User: How can a minibinder cover greasy helical surfaces while also satisfying exposed backbone hydrogen-bonding groups? That is the problem posed by this PilT domain protein from Sphaerobacteraceae.

Target: MLDRLREAGLAISLITYGAIYEGIYYGGQRQQSERGFTAFLGVIPVLPLNRSIMRHFACIRGELRQRDLIITDPDLLIAATAIDHNLTLVTRNRRDVDRIPELSLFQNA

Starting binder: DEVEKALEEYGPNMPLFVTPKEAEDPDVEPKLVAVLRIRKKLLDSPVSEEVLEKVTEAMKKGNWDEADKILEDYIKEKEKQ

Predicted starting complex, target first:
Amino acid sequence: MLDRLREAGLAISLITYGAIYEGIYYGGQRQQSERGFTAFLGVIPVLPLNRSIMRHFACIRGELRQRDLIITDPDLLIAATAIDHNLTLVTRNRRDVDRIPELSLFQNA
Amino acid sequence: DEVEKALEEYGPNMPLFVTPKEAEDPDVEPKLVAVLRIRKKLLDSPVSEEVLEKVTEAMKKGNWDEADKILEDYIKEKEKQ
């Protein structure tokens, strides 16, 4: 798992895996989409949740609540995963998560 | 610009992680675009087992542009039929 991350330089979260599978199950071509995604995952690892990530999640969520900032739990779990693994997040939704101080966001400009 | 366009198709629940080393690579942006395009094509388009094997081989070698081109050429050929 960690060796695949070093080799590919890329990963997705378990939350992203779930979101993609929702599309697979309700997208109308389940068997074919699943074959393709499985091949993609042969190279790009999926990072699981664990107790360390959940502690990051709890800390970030509590801090944001004290500041009256609201970020969805899926976004917080994704951010906690990135923080725990010291990874940079590539997302369209930069504005919703740039308020998380420990999170590294990819900037392509 | 190309990374932002590719990300628009996936929405906020489908992000990628990159390692810090990869993020600092001057070629990271075209790699991200290719990876996002490959993921979308593999999810959206039925692909023969033969083509899937070729795409997988290219991805394992880090040849992301080749993998994307294999998929693009296959999808365009299928659309003619």
């Amino acid at each position: 798992m960690l060796d695949r991350l070093r080799e590919a330089g890329l990963a997705i979260s378990l939350i992203t895996y779930g979101a993609i599978y929702e599309g697979i199950y309700y997208g109308g071509q389940r068997q074919q989409s699943e074959r393709g995604f499985t091949a993609f995952l042969g190279v790009i690892p999926v990072l699981p949740l664990n107790r360390s990530i959940m502690r990051h999640f709890a800390c970030i969520r509590g801090e944001l609540r004290q500041r009256d900032l609201i970020i969805t739990d899926p976004d917080l779990l994704i951010a906690a995963t990135a923080i725990d693994h010291n990874l940079t997040l590539v997302t369209r939704n930069r504005r919703d998560v740039d308020r998380i101080p420990e999170l590294s966001l990819f900037q392509n400009a | 610009d190309e990374v932002e366009k590719a990300l628009e198709e996936y929405g906020p629940n489908m992000p990628l992680f990159v390692t810090p080393k990869e993020a600092e690579d001057p070629d990271v942006e075209p790699k991200l675009v290719a990876v996002l395009r490959i993921r979308k094509k593999l999810l959206d388009s039925p692909v023969s087992e033969e083509v899937l094997e070729k795409v997988t081989e290219a991805m394992k070698k880090g040849n992301w542009d080749e993998a994307d081109k294999i998929l693009e050429d296959y999808i365009k050929e299928k659309e003619k039929q």

Model: The starting design pairs a strand with the target's backbone and lays helices alongside. All structures and outcomes here are predictions, with no measurements behind them. Each variant modifies the incumbent, the best design so far. Residues are the binder's unless marked as the target's.

User: True or false: Glu8Gln, Leu43Trp, Ser48Ala and Leu52Phe strengthen binding.

Model: False; predicted binding is essentially unchanged. Trp43 keeps target Ile24 but loses target Ile20 and Phe37, while Phe52 meets the same partners as leucine. Extra bulk brings no evident benefit.

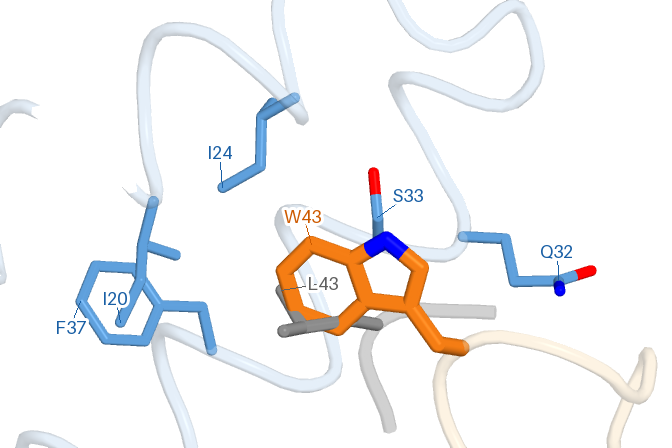
Leu43Trp near target Ile20, Ile24 and Phe37, with the old side chain gray, the new orange and target residues blue. Only one of the repeated predictions is pictured each time, with dashes for its possible hydrogen bonds; the description keeps to bonds found in a majority of the models.

User: Imagine only Asn13Lys and Leu43Glu differ. How would affinity compare?

Model: Predicted affinity is comparable. Glu43 gives up leucine's nonpolar contacts, but Met14 gains target Ile12, Thr16 and Phe40, perhaps compensating.

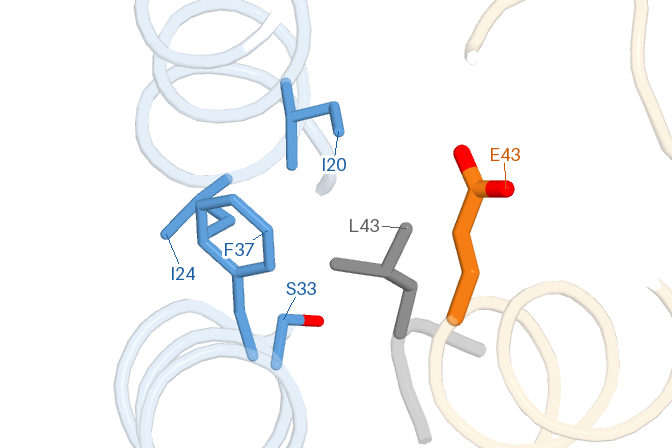
Leu43Glu near target Ile20, Ile24 and Phe37.

User: Describe how the Leu16Val, Glu22Asp, Leu43Phe variant binds.

Model: It is predicted to bind more weakly than the incumbent. Val16 preserves strand pairing, but the shorter Asp22 only grazes target Gly9, and Phe43 loses leucine's hydrophobic partners. Glu43 loses those without penalty, so that alone seems an insufficient explanation.

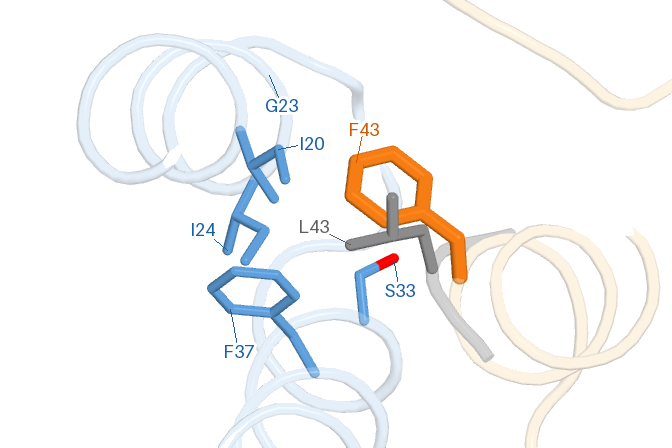
Leu43Phe near target Ile24, Ser33 and Phe37.

User: True or false: Val28Ile, Lys31His, Arg39Tyr and Leu42Gln strengthen binding.

Model: False; modelled binding weakens. His31 loses lysine's hydrogen bond to the backbone of target Ala8 and most contact with target Leu10. The other substituted positions keep their partners, suggesting lysine's reach matters.

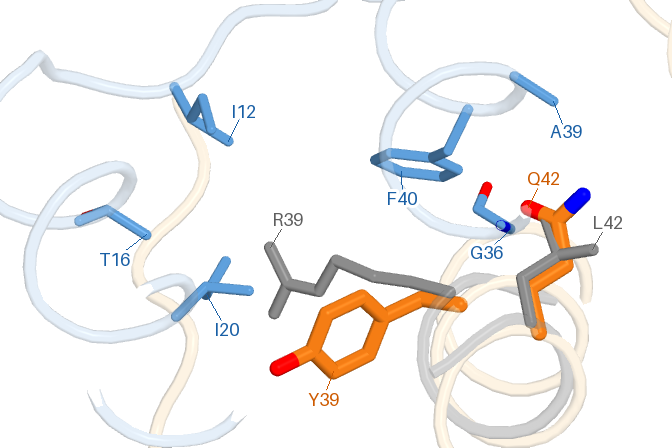
Leu42Gln and Arg39Tyr near target Ile20, Gly36 and Phe40.

User: Imagine Leu42Ile, Leu43Val, Leu52Gln and Lys60Tyr. How would affinity compare?

Model: Computed affinity is roughly unchanged. The smaller Val43 loses target Ile20 and Phe37, while Ile42 picks up target Phe37 and Phe40, and Tyr60 leans against target Val43. Gains may offset losses.

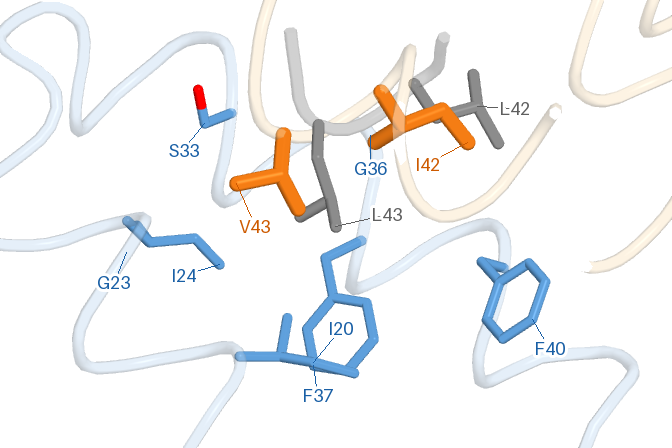
Leu43Val and Leu42Ile near target Ile24, Phe37 and Phe40.

User: Describe binding with Phe17Tyr, Glu22Tyr, Leu43Gln and Met59Tyr.

Model: It is predicted to be weaker. Tyr17 and Tyr59 add hydrogen bonds to the target's backbone, while Gln43 sheds nonpolar contacts. Burying hydroxyls may cost more than those bonds repay, though no substitution is isolated.

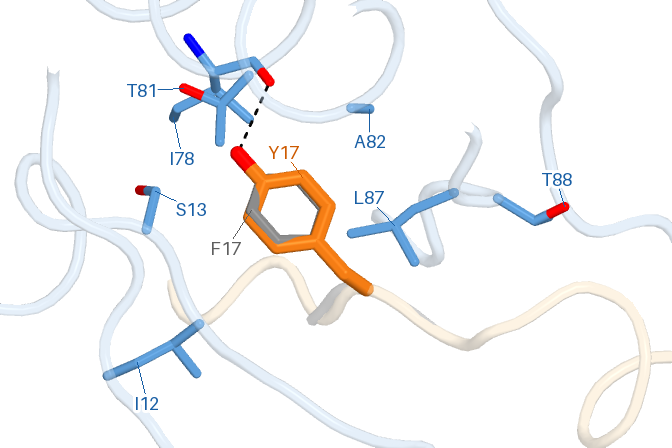
Phe17Tyr near target Ile78, Thr81 and Ala82.

User: True or false: Lys31Asn, Leu32Lys, Arg39Tyr and Asp44Glu strengthen binding.

Model: False; predicted binding gets far weaker. Asn31 lets go of target Ala8 and Leu10. Lys32 loses target Phe106 and puts a charge beside target Val90, probably a poor match. Leu7 also loses its contacts.

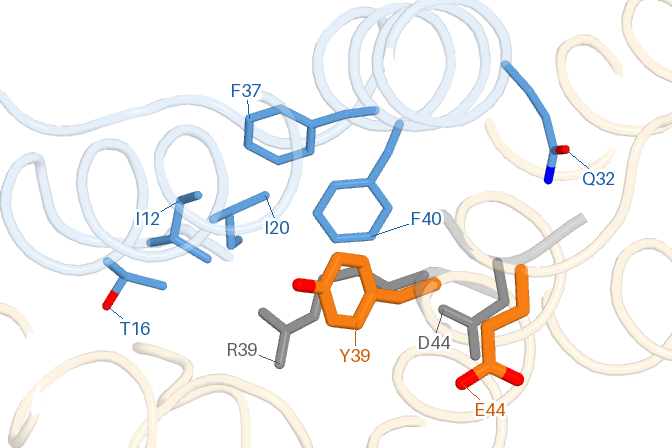
Arg39Tyr and Asp44Glu near target Ile20, Gln32 and Phe40.

User: Imagine just Glu29Asp and Glu49Asn. What happens to affinity?

Model: Expected affinity is comparable. Asp29 largely withdraws from target Asn108, while Asn49 gains a hydrogen bond to target Arg35. These polar contacts may cancel or matter little.

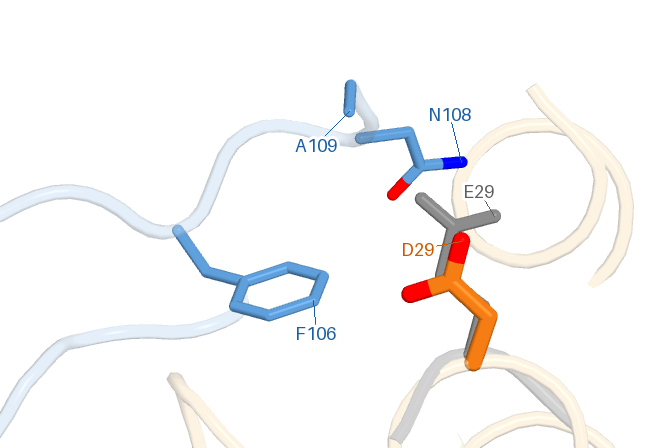
Glu29Asp near target Phe106 and Asn108.

User: Describe how the Phe17Asn, Leu32Phe variant binds.

Model: Far more weakly, by prediction. Phe17 fills a largely nonpolar pocket including target Ile78, Ala82 and Leu89. The small, polar Asn17 keeps the backbone hydrogen bond but loses those walls. Phe32 loses target Phe106, so both substitutions may hurt.

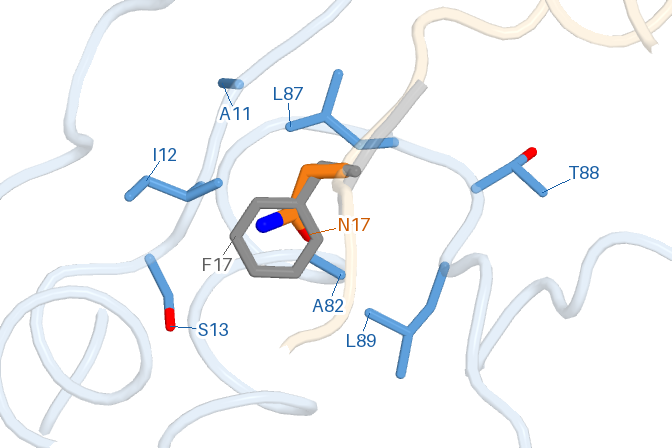
Phe17Asn near target Ala82, Leu87 and Leu89.

User: True or false: Pro15Val and Val35Ile strengthen binding.

Model: False; computed binding weakens. Val15 loses target Thr16 and Ile78, while Ile35 retains target Leu10 and Phe40. Removing proline's ring may reshape the loop, as Met14 also changes partners.

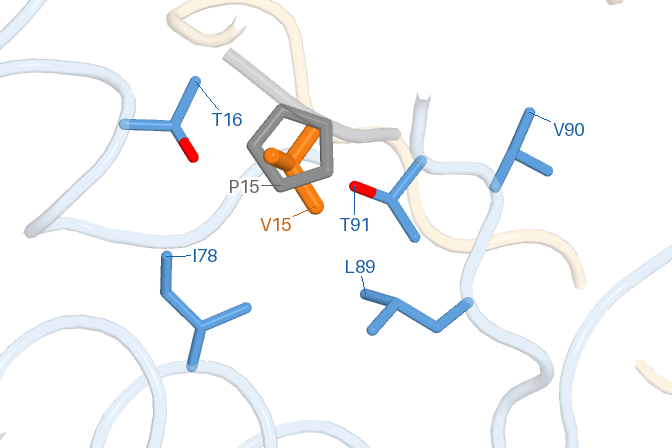
Pro15Val near target Thr16, Ile78 and Thr91.

User: Imagine Leu16Ala with Val47Ala. How would affinity compare?

Model: Predicted affinity is far lower. Ala16 still pairs with target Val90, but Ala47 loses its backbone hydrogen bond to target Arg35, and Leu7 disengages. Trimming these side chains may undermine the binder's own packing.

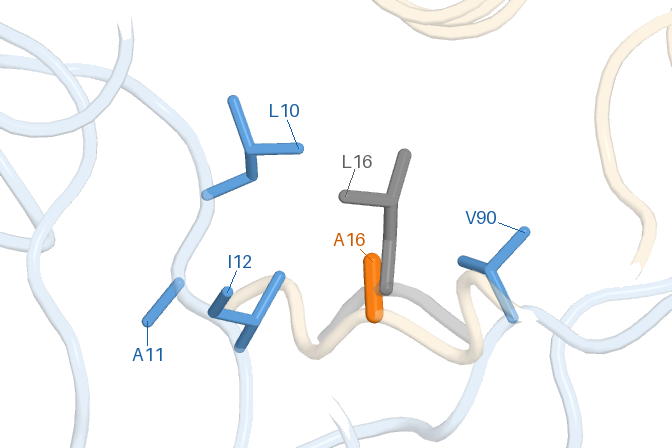
Leu16Ala near target Leu10 and Val90.

User: Describe binding with Glu22His and Leu32Trp.

Model: Modelled binding is far weaker. His22 only brushes target Gly9. Trp32 retains target Val90 and Phe106, yet Leu7 and Pro15 lose some contacts. The bulky ring may disturb the fit, although the contacts don't establish that.

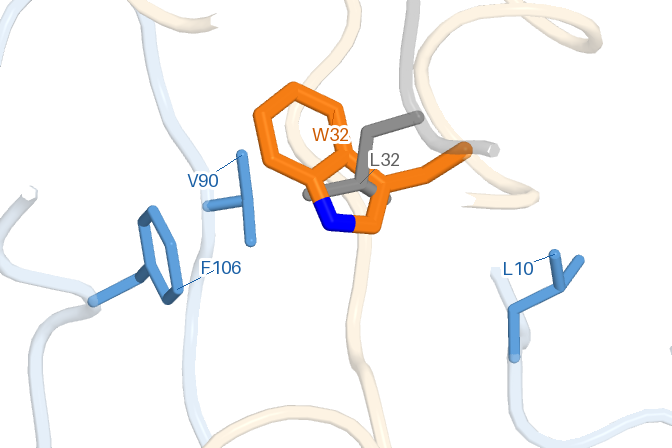
Leu32Trp near target Val90 and Phe106.

User: True or false: Pro12Gly and Met14Leu strengthen binding.

Model: True, predicted binding improves, and this variant becomes the incumbent. Leu14 keeps methionine's contact with target Ile20 and adds target Thr16 and Ala19. Gly12 makes little contact, but its flexibility may help the branched leucine settle against that helix.

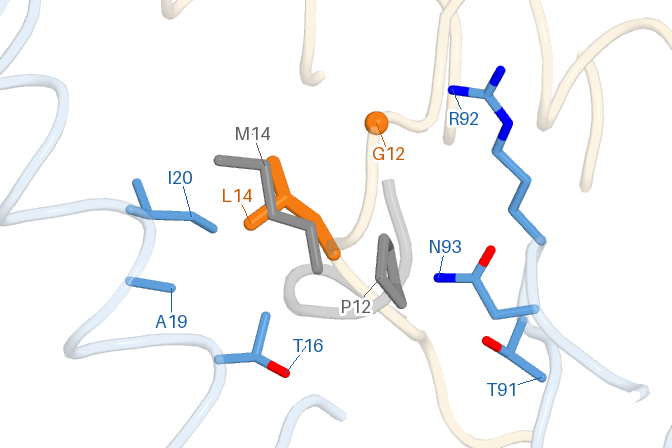
Met14Leu and Pro12Gly near target Thr16, Ala19, Ile20 and Arg92.

User: Imagine adding Glu4Gln, Phe17Leu and Leu43Met. How would affinity compare?

Model: Computed affinity is higher, so all three carry forward. Gln4 trades a salt bridge with target Arg94 for a hydrogen bond to the backbone of target Thr91. Leu17 touches less of the pocket but keeps it hydrophobic. The flexible Met43 retains leucine's partners and adds a backbone hydrogen bond to target Gln32. Their contributions cannot be separated.

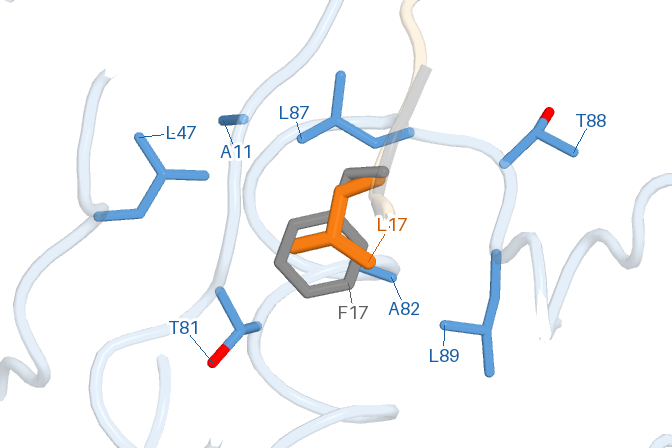
Phe17Leu near target Ala82, Leu87 and Leu89.

User: Describe binding with Asp1Ser, Pro15Asp, Asp25Ala and Pro30Glu.

Model: It is predicted to be tighter, making this the incumbent. Ser1 gains a hydrogen bond to target Asn108, and Asp15 exchanges proline's nonpolar contacts for one to target Thr91. These small polar groups plausibly suit the interface's rim. Ala25 and Glu30 make no lasting contact, though indirect effects are possible.

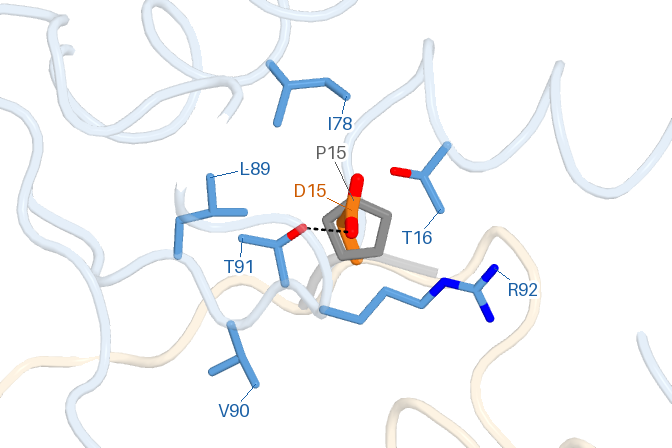
Pro15Asp near target Ile78, Leu89 and Thr91.

User: True or false: Glu29Gly, Asp44Asn and Glu49Asp strengthen binding.

Model: False; predicted binding is essentially unchanged, and the incumbent stays. Position 29 remains disengaged, Asn44 preserves the backbone hydrogen bond to target Gln32, and Asp49 preserves the salt bridge with target Arg35.

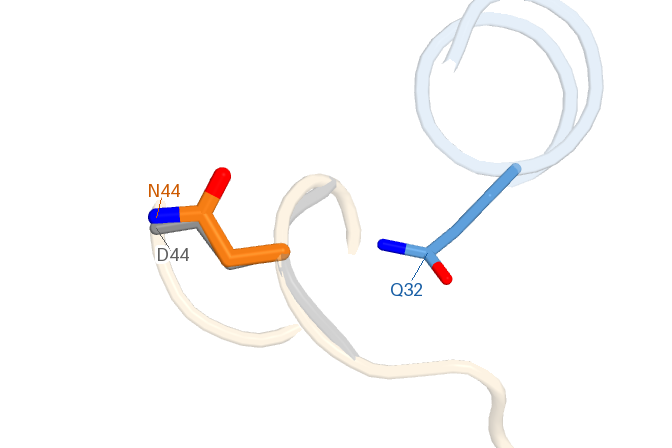
Asp44Asn near target Gln32.

User: Imagine Leu17Ser, Leu32Tyr and Arg39Met. How would affinity compare?

Model: Expected affinity is far lower. Ser17 keeps its backbone pairing but loses target Ala82 and Leu89. Tyr32 retains its partners and Met39 gains some. An underfilled pocket is a likely cause, though crowding at position 32 could contribute.

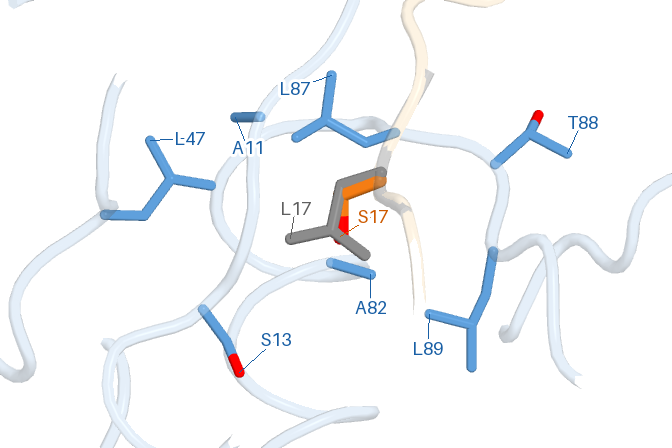
Leu17Ser near target Ala82, Leu87 and Leu89.

User: Which design is best overall?

Model: The one carrying Asp1Ser, Glu4Gln, Pro12Gly, Met14Leu, Pro15Asp, Phe17Leu, Asp25Ala, Pro30Glu and Leu43Met. It is predicted to bind far better than the start, with a confidently modelled interface.

Final binder: SEVQKALEEYGGNLDLLVTPKEAEAPDVEEKLVAVLRIRKKLMDSPVSEEVLEKVTEAMKKGNWDEADKILEDYIKEKEKQ

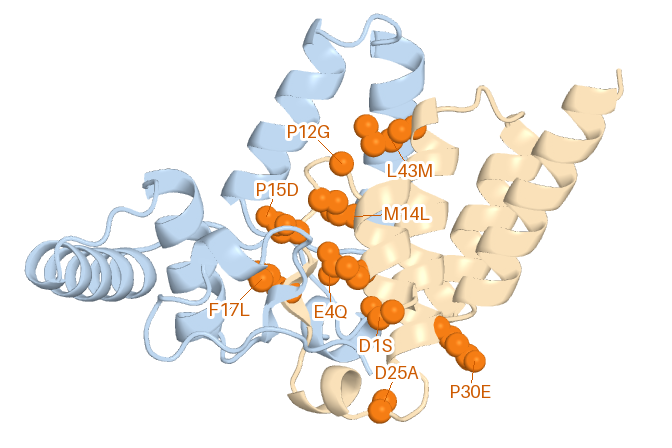
The final complex, with the target pale blue, the binder pale orange and substituted side chains as orange spheres.

User: What does this target want from a binder?

Model: The predictions favor backbone pairing from residues 16 to 19 with target Gly9, Ala11, Thr88 and Val90, and a substantial nonpolar side chain, leucine or phenylalanine, at 17. Around this, they favor leucines at 14, 16 and 32, Lys31 reaching the backbone of target Ala8, and hydrogen-bonding groups at 1, 4 and 15. Methionine suits 43, although that position tolerates variety.

They disfavor small polar residues at 17, shorter side chains at 16 or 31, and aromatic rings or lysine at 32. Every variant combines substitutions, so these preferences remain inferences.